Target, a DUF3077 domain-containing protein from Pseudomonas (possibly a single domain): MVASENISEMTMKKLVPDPPVTDLTYQAAKSQATQVMDILSNTILQYLDAEAPDLRSTLLENMSTQTALLHALLAHIKAQEAQA

Starting binder, an antibody Fv: VH: EVQLQQSGPDLVKPGASVKISCKTSGYTFTNPYMHWVKQSHGKSLEWIGGINTNSGRASYNQKFKDKATMTVDKSSSTGYMELRSLTSEDSAVYYCTRGSYDSYSFNTLAYWGQGTLVTVSS VL: DIQMTQTTSSLSASLGDRVTITCSASQGIHGSLNWYQQKPDGTVKLLIYYASNLASGVPSRFSGSGSGTDYSLTISNLEPEDIATYYCQQSLIYPFTFGGGTKLEIK

A model of the two together, with the target as the first chain:
Amino acid sequence: MVASENISEMTMKKLVPDPPVTDLTYQAAKSQATQVMDILSNTILQYLDAEAPDLRSTLLENMSTQTALLHALLAHIKAQEAQA
Amino acid sequence: EVQLQQSGPDLVKPGASVKISCKTSGYTFTNPYMHWVKQSHGKSLEWIGGINTNSGRASYNQKFKDKATMTVDKSSSTGYMELRSLTSEDSAVYYCTRGSYDSYSFNTLAYWGQGTLVTVSS
Amino acid sequence: DIQMTQTTSSLSASLGDRVTITCSASQGIHGSLNWYQQKPDGTVKLLIYYASNLASGVPSRFSGSGSGTDYSLTISNLEPEDIATYYCQQSLIYPFTFGGGTKLEIK
Repeated sequence: MVASENISEMTMKKLVPDPPVTDLTYQAAKSQATQVMDILSNTILQYLDAEAPDLRSTLLENMSTQTALLHALLAHIKAQEAQA
Repeated sequence: EVQLQQSGPDLVKPGASVKISCKTSGYTFTNPYMHWVKQSHGKSLEWIGGINTNSGRASYNQKFKDKATMTVDKSSSTGYMELRSLTSEDSAVYYCTRGSYDSYSFNTLAYWGQGTLVTVSS
Repeated sequence: DIQMTQTTSSLSASLGDRVTITCSASQGIHGSLNWYQQKPDGTVKLLIYYASNLASGVPSRFSGSGSGTDYSLTISNLEPEDIATYYCQQSLIYPFTFGGGTKLEIK
């Protein structure tokens, strides 16, 4: 690292994790599920065209994470509809 | 060569609206998404949202969903972003961006417009 | 939302130097990390996509690395045209989010 860096700013800001999916309102969960479906679709298309092994591995991990998030959102939506 | 040409700078009054245009030229895109990004003076880049130029369906950053409206006119290959109820905090440079026509960059911002300066002053 | 952090806001280096710019994410992003260059005139250009893939037309002195939450951009032989601000950005989930930027100045 070169010595003349300016590090007095964002390094002290505490990272705050996102709240769990179960804190979302019904409408927020539906909106977020739609957005996750969009980016997952794009990631699948990238994977189908990718040839480099490292890039393919990265895209599979991205899809796995996006799929897990979508599953959690759909489970939450289903739970909320059962309570109605 | 792909080019994104944005409308010129705007000086506007608080409470008004502004509509920024972004024309795509070069060739037919296989990646239908157009994204909009805000850069306030002295601040980082913020993703406003993206719109599927084929379907018109938009995804907004929650921070901007009550501020911005993205639309497209397919016949002119032009996207638009309207900012409403302007305040001094909306003064910024606004960029349109698109991924490459190659499908490997669907989730990247490969092509950028030149930016449009919006200044909100009394 | 995934927060992206570039702890170094500005950096000075000499021509020919090797410079490394870092970026961290608030959670694992599995290499879904892009780097952009913004020149002083405001023009923005994609440098690196998916952590380590060089975008078309970008000089090979630029490289990217990292995994999980920690990523870096390296310039191996600093040139005068590299005066710019460099941003990282995650594309794993919406909203896309950017780091605060690292301004590179040449002594």

The site was mainly helical. The heavy chain lay along target Gln35 to Gln46, while the light chain shared that stretch and also covered Leu55 to Gln66 and part of the N-terminal region. Binder residues are labelled heavy or light and numbered sequentially along each chain. All structures and outcomes were computational predictions, untested by experiment. Each trial mutated the baseline, meaning the best design up to that point.

Trial 1 introduced light Leu92Phe + light Phe96Leu in CDR-L3. The leucine had rested against target Asn62 and Thr65, its backbone hydrogen-bonded to Gln66, and the phenylalanine had contacted target Ile39. Against the baseline, predicted binding was far weaker. No reliable pose emerged, suggesting that side-chain shape mattered even when hydrophobic character was preserved.

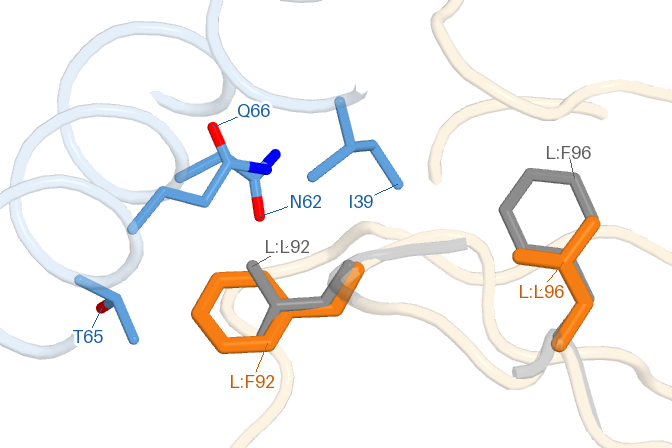
Light Leu92Phe + light Phe96Leu laid onto the baseline pose, with old side chains gray, new ones orange, and target Ile39, Asn62, Thr65 and Gln66 blue. Here and below, any dashes link polar atoms that lie close in one sampled model; the text counts only contacts that most of the models share.

Trial 2 combined heavy Tyr33Thr + light Gln27His. The tyrosine had packed against target Asn42, and the glutamine had grazed target Asp18. Versus the baseline, the variant was predicted to bind about equally well and was not kept. In a shifted pose, threonine only brushed target Asn42 while histidine met target Lys14, so losses and gains may have cancelled.

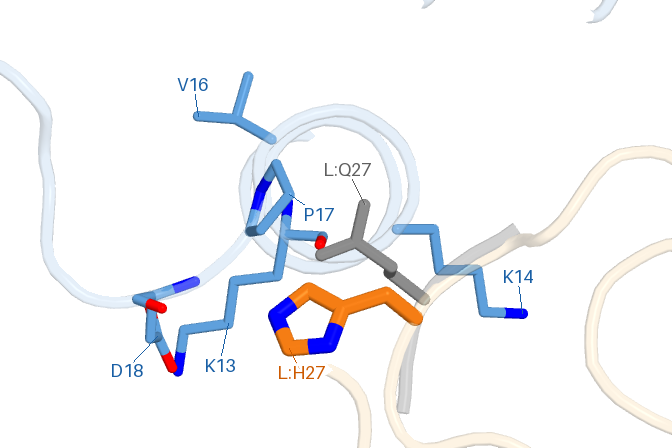
Light Gln27His beside target Lys14, Val16 and Asp18.

Trial 3 made heavy Thr108Val + light Gly31Lys. The threonine had lacked steady target contact, and the glycine had just reached target Thr58. Were the binder to take on both, the expected result would be improved binding, so the variant became the baseline. The pose shifted, but neither new residue made additional contact, leaving the gain unexplained.

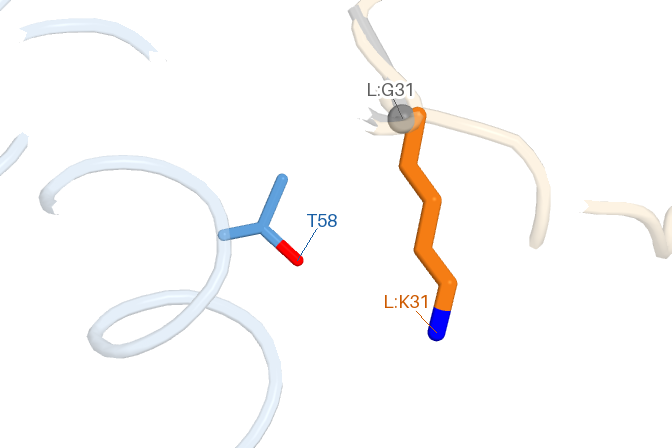
Light Gly31Lys near target Thr58.

Trial 4 tested heavy Ser103Val + heavy Asn107Gln + light His30Phe. The original side chains had hydrogen-bonded to target Asp49, Thr43 and Thr65, respectively. These mutations greatly weakened predicted binding. The binder could not be placed with confidence, perhaps because valine and phenylalanine side chains cannot replace those bonds and glutamine holds its amide farther out.

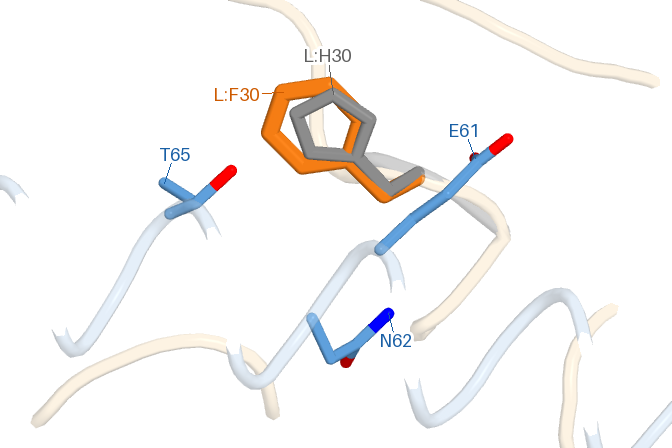
Light His30Phe overlaid on the baseline pose, with target Glu61, Asn62 and Thr65.

Trial 5 introduced heavy Ser59Gln + heavy Asn107Phe + light Phe96Val. The serine had hydrogen-bonded to target Asp38 and the asparagine to target Thr43, while both asparagine and phenylalanine had touched target Ile39. Following these mutations, the modelled complex showed severely impaired binding and no dependable pose. Adding bulk at one position near target Ile39 and removing it at another may have spoiled the fit.

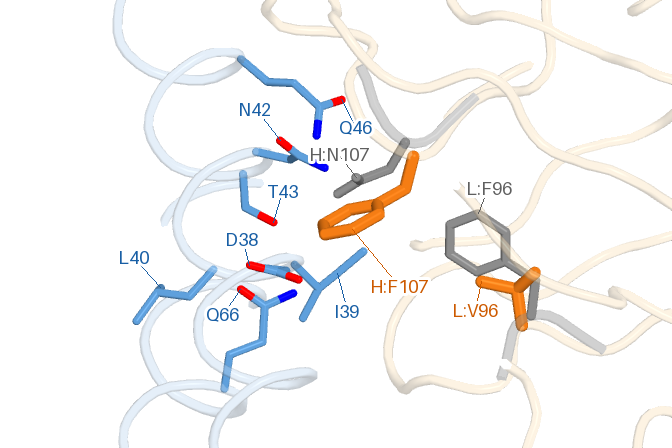
Heavy Asn107Phe + light Phe96Val laid onto the baseline pose around target Ile39, Asn42, Thr43 and Gln46.

Trial 6 made light Leu92Val + light Tyr94Val. The leucine had contacted target Asn62, Thr65 and Gln66, and the tyrosine had lain against target Gln35 and Ile39. Relative to the baseline, computed binding was much weaker. The pose was uncertain, but the shorter valines plausibly left CDR-L3 unable to span both patches.

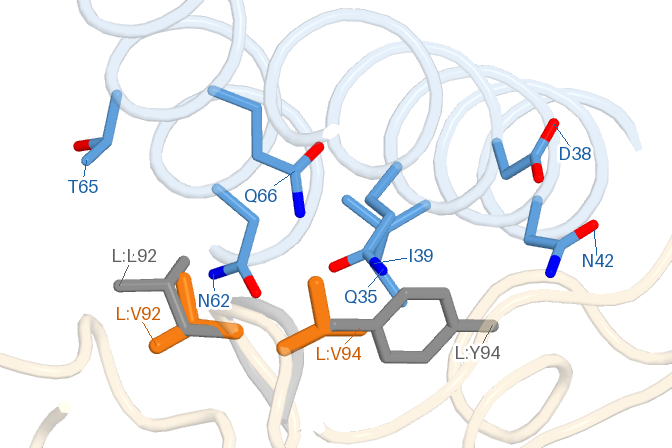
Light Leu92Val + light Tyr94Val superposed on the baseline pose, with target Gln35, Ile39, Asn62 and Thr65.

Trial 7 tested heavy Ser103Val + light His30Phe, again replacing the hydrogen-bond partners of target Asp49 and Thr65. Compared with the baseline, the variant was predicted to bind far worse. It had no reliable pose despite retaining heavy Asn107, so this pair sufficed for the loss, although their separate effects were unresolved.

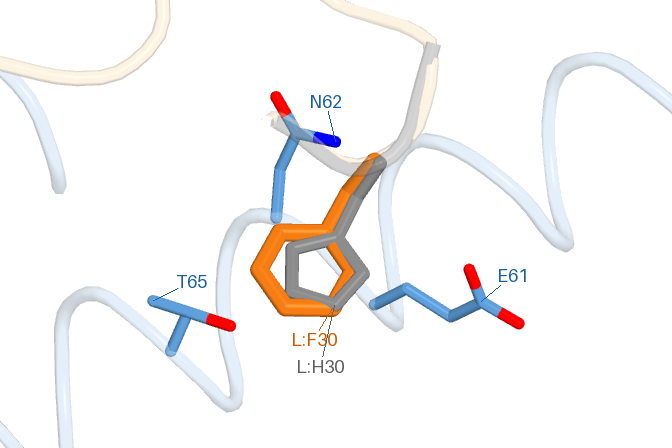
Light His30Phe laid onto the baseline pose beside target Glu61, Asn62 and Thr65.

Trial 8 combined heavy Phe106Pro + light His30Ile. The phenylalanine had covered target Asn42, Leu45 and Gln46, and the histidine had contacted target Glu61, Asn62 and Thr65. Taking on these mutations brought a predicted improvement in binding, and both were carried forward. Isoleucine lost the hydrogen bond to target Thr65 but kept a backbone bond to target Asn62 and added packing there. Proline no longer reached target Leu45, but in the shifted pose heavy Tyr101 did, and heavy Tyr104 and Ser105 engaged target Gln46. Either the nonpolar packing or the redistributed CDR-H3 contacts could have helped.

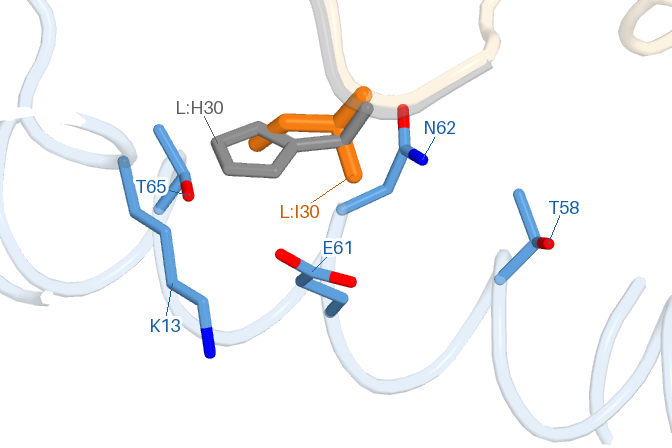
Light His30Ile with target Glu61, Asn62 and Thr65.

Trial 9 introduced heavy Tyr33Trp + heavy Tyr104Ala + light Ser32Leu. The old residues had hydrogen-bonded to target Asp38, Gln46 and Asn62, respectively, heavy Tyr104 through its backbone. The combination sharply weakened modelled binding. No trustworthy pose was found; lost polar contacts or crowding by the larger tryptophan and leucine were possible causes.

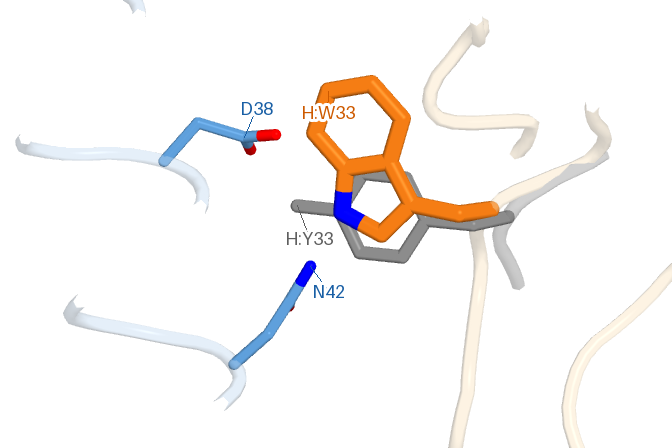
Heavy Tyr33Trp overlaid on the baseline pose near target Asp38 and Asn42.

Trial 10 made heavy Arg57Ser + heavy Tyr104Arg + light Ile30Val. The arginine, initially salt-bridged to target Asp38, by then had no steady contact. The tyrosine backbone had bonded to target Gln46, and the isoleucine had sat against target Glu61, Asn62 and Thr65. Following these mutations, the complex showed improved predicted binding, and the variant became the baseline. Valine preserved the isoleucine's contacts, and neither new heavy residue steadily touched the target. Light Leu92 gained packing against target Thr65, while heavy Asn107 lost hydrogen bonds to target Ile39 and Asn42. These mixed changes did not clearly explain the gain.

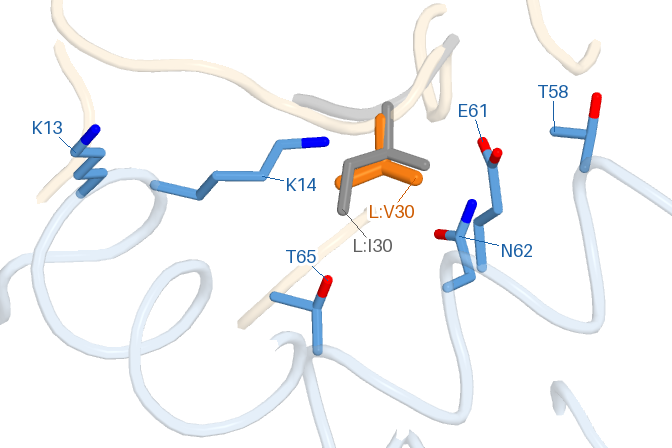
Light Ile30Val beside target Glu61, Asn62 and Thr65.

Trial 11 tested heavy Pro106Gly + light Tyr50Arg. The proline had skimmed target Gln46, whereas the CDR-L2 tyrosine had packed against target Gln46, Leu55 and Leu59. Against the baseline, predicted binding was far weaker, with no credible pose. A charged side chain probably suited the leucine patch poorly, and glycine may have loosened CDR-H3.

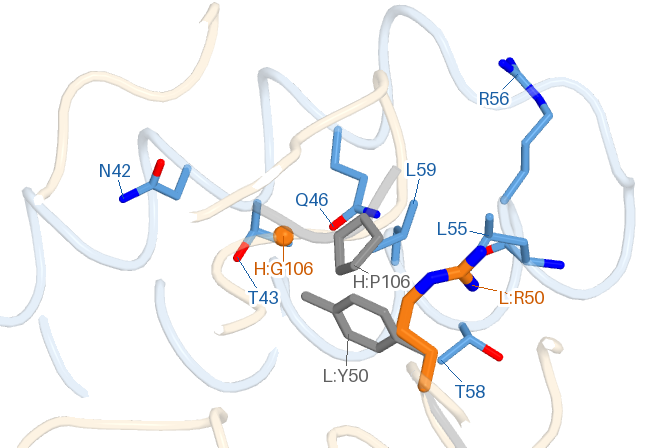
Heavy Pro106Gly + light Tyr50Arg laid onto the baseline pose, with target Gln46, Leu55 and Leu59.

Trial 12 combined light Tyr50Phe + light Asn53Ser + light Leu92Glu. The tyrosine had occupied the same leucine patch, the asparagine had grazed target Leu55, and the leucine had contacted target Leu15, Asn62, Thr65 and Gln66. Versus the baseline, the variant was expected to bind much worse. Its placement was uncertain. Putting a charge at a packed position was a plausible cost, though the lost tyrosine hydroxyl could also have mattered.

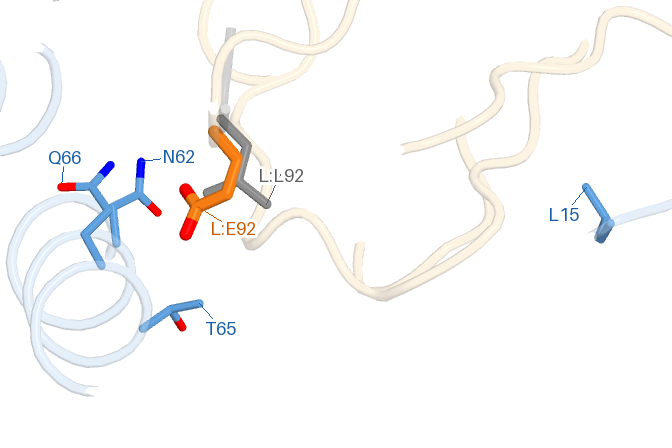
Light Leu92Glu among target Leu15, Asn62, Thr65 and Gln66.

Trial 13 introduced heavy Tyr33Trp + light Val30Phe. The tyrosine had hydrogen-bonded to target Asp38 and touched Asn42, and the valine had rested on target Glu61, Asn62 and Thr65. Taking on both produced essentially no change in predicted binding, and the baseline stood. Tryptophan kept only packing against target Asp38, while phenylalanine reached target Met12, Lys13 and Lys14, possibly offsetting that loss. Both residues were thus tolerated here, suggesting that the losses in trials 4, 7 and 9 depended on accompanying mutations or the earlier baselines.

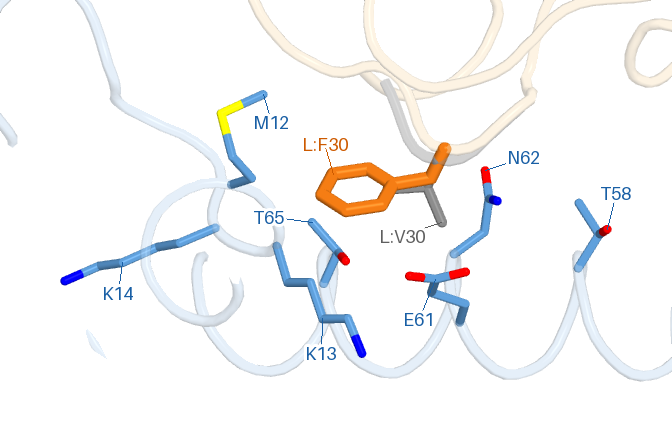
Light Val30Phe with target Met12, Lys13, Lys14, Glu61 and Thr65.

Trial 14 made heavy Tyr33Arg + heavy Ser59Leu. Both old residues had hydrogen-bonded to target Asp38, and the serine had also touched target Gln35. The pair left computed binding about as it was and was not retained. Arginine formed a salt bridge with target Asp38, and leucine lay against target Gln35 and Asp38, apparently an even exchange.

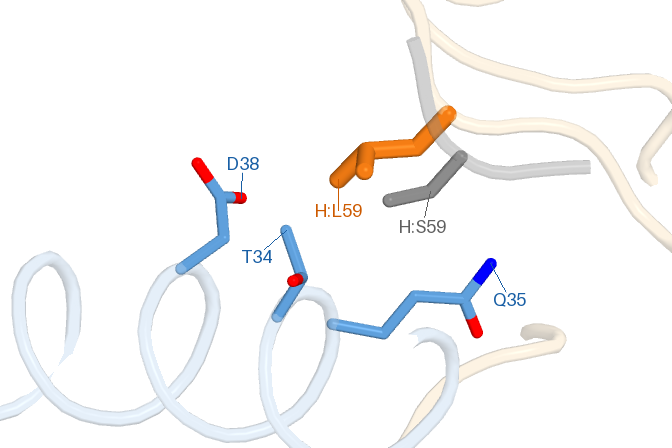
Heavy Ser59Leu near target Thr34, Gln35 and Asp38.

Trial 15 tested heavy Ser103Ala + light Leu92Tyr + light Phe96Ile. On the target, the serine had contacted Asp49, the leucine Leu15, Asn62, Thr65 and Gln66, and the phenylalanine Ile39. Following these mutations, the modelled complex showed greatly impaired binding. The binder adopted a different pose, with alanine on target Ile39, tyrosine on target Leu24 and Ala28, and isoleucine lacking steady contact. The reshaped CDR-L3 may no longer have fitted its site.

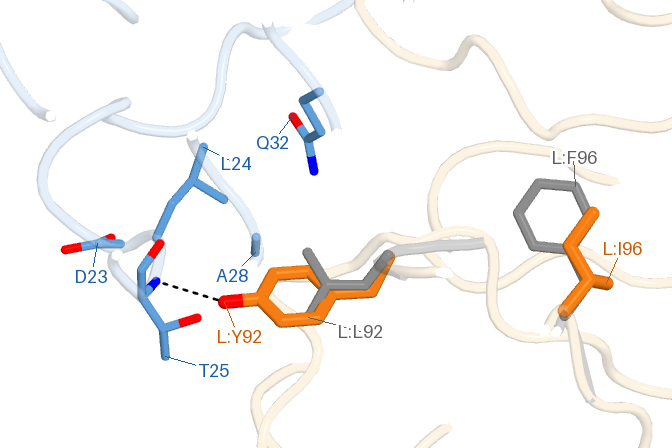
Light Leu92Tyr + light Phe96Ile with target Leu24, Thr25, Ala28 and Gln32, the old binder laid onto the new pose.

Trial 16 combined light Val30Ser + light Lys31Asn. The valine had packed against target Glu61, Asn62 and Thr65, and the lysine against target Thr58. Relative to the baseline, predicted binding was weaker. In a shifted pose, serine kept the backbone bond to target Asn62 but packed only against Glu61, and asparagine scarcely reached target Thr58. Reduced CDR-L1 packing was a likely cause.

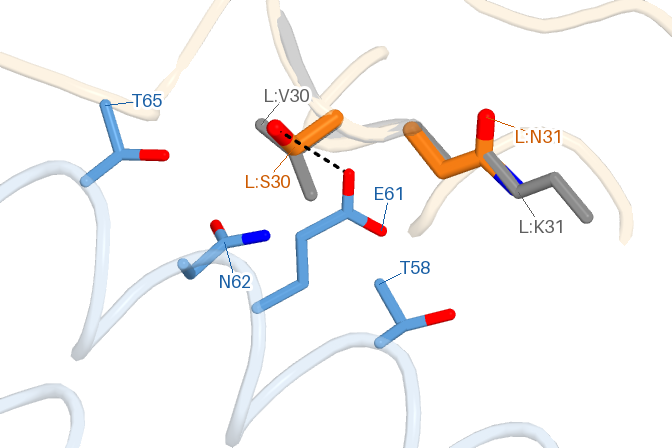
Light Val30Ser + light Lys31Asn with target Thr58, Glu61, Asn62 and Thr65, the old binder laid onto the new pose.

The best design came from trial 10 and carried heavy Arg57Ser + Tyr104Arg + Phe106Pro + Thr108Val and light His30Val + Gly31Lys. It was predicted to bind far better than the starting binder, with moderate confidence in its interface.

Final sequence: VH: EVQLQQSGPDLVKPGASVKISCKTSGYTFTNPYMHWVKQSHGKSLEWIGGINTNSGSASYNQKFKDKATMTVDKSSSTGYMELRSLTSEDSAVYYCTRGSYDSRSPNVLAYWGQGTLVTVSS VL: DIQMTQTTSSLSASLGDRVTITCSASQGIVKSLNWYQQKPDGTVKLLIYYASNLASGVPSRFSGSGSGTDYSLTISNLEPEDIATYYCQQSLIYPFTFGGGTKLEIK

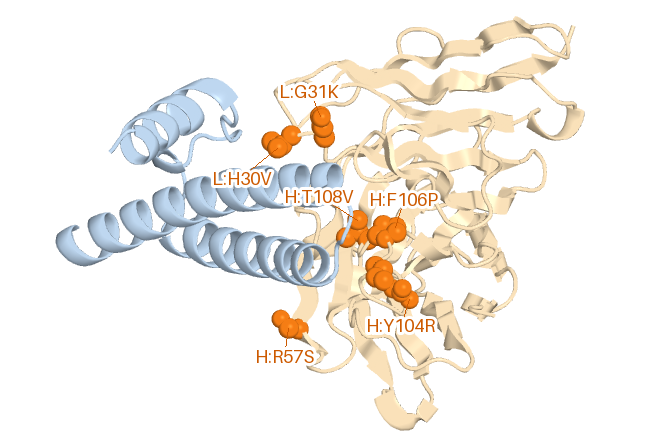
The final complex, with the target pale blue, the binder pale orange and side chains differing from the start as orange spheres.

The predictions favored keeping light Leu92 against target Leu15, Asn62, Thr65 and Gln66, aromatic light Tyr94 and Phe96 around target Ile39, and light Tyr50 on target Leu55 and Leu59. They also favored a nonpolar residue such as valine at light 30, facing target Glu61, Asn62 and Thr65, beside a lysine at light 31 long enough to reach target Thr58. On the heavy chain, small polar Ser103 and Asn107 were best retained near target Asp49 and Asn42, whereas positions 33 and 59 accepted varied chemistry around target Asp38. Disfavored variants reshaped the CDR-L3 contacts, put charge at light 50 or 92, enlarged light Ser32 or heavy Asn107, or placed short polar residues at light 30 and 31. Because every trial combined mutations, these preferences for individual positions remained inferences.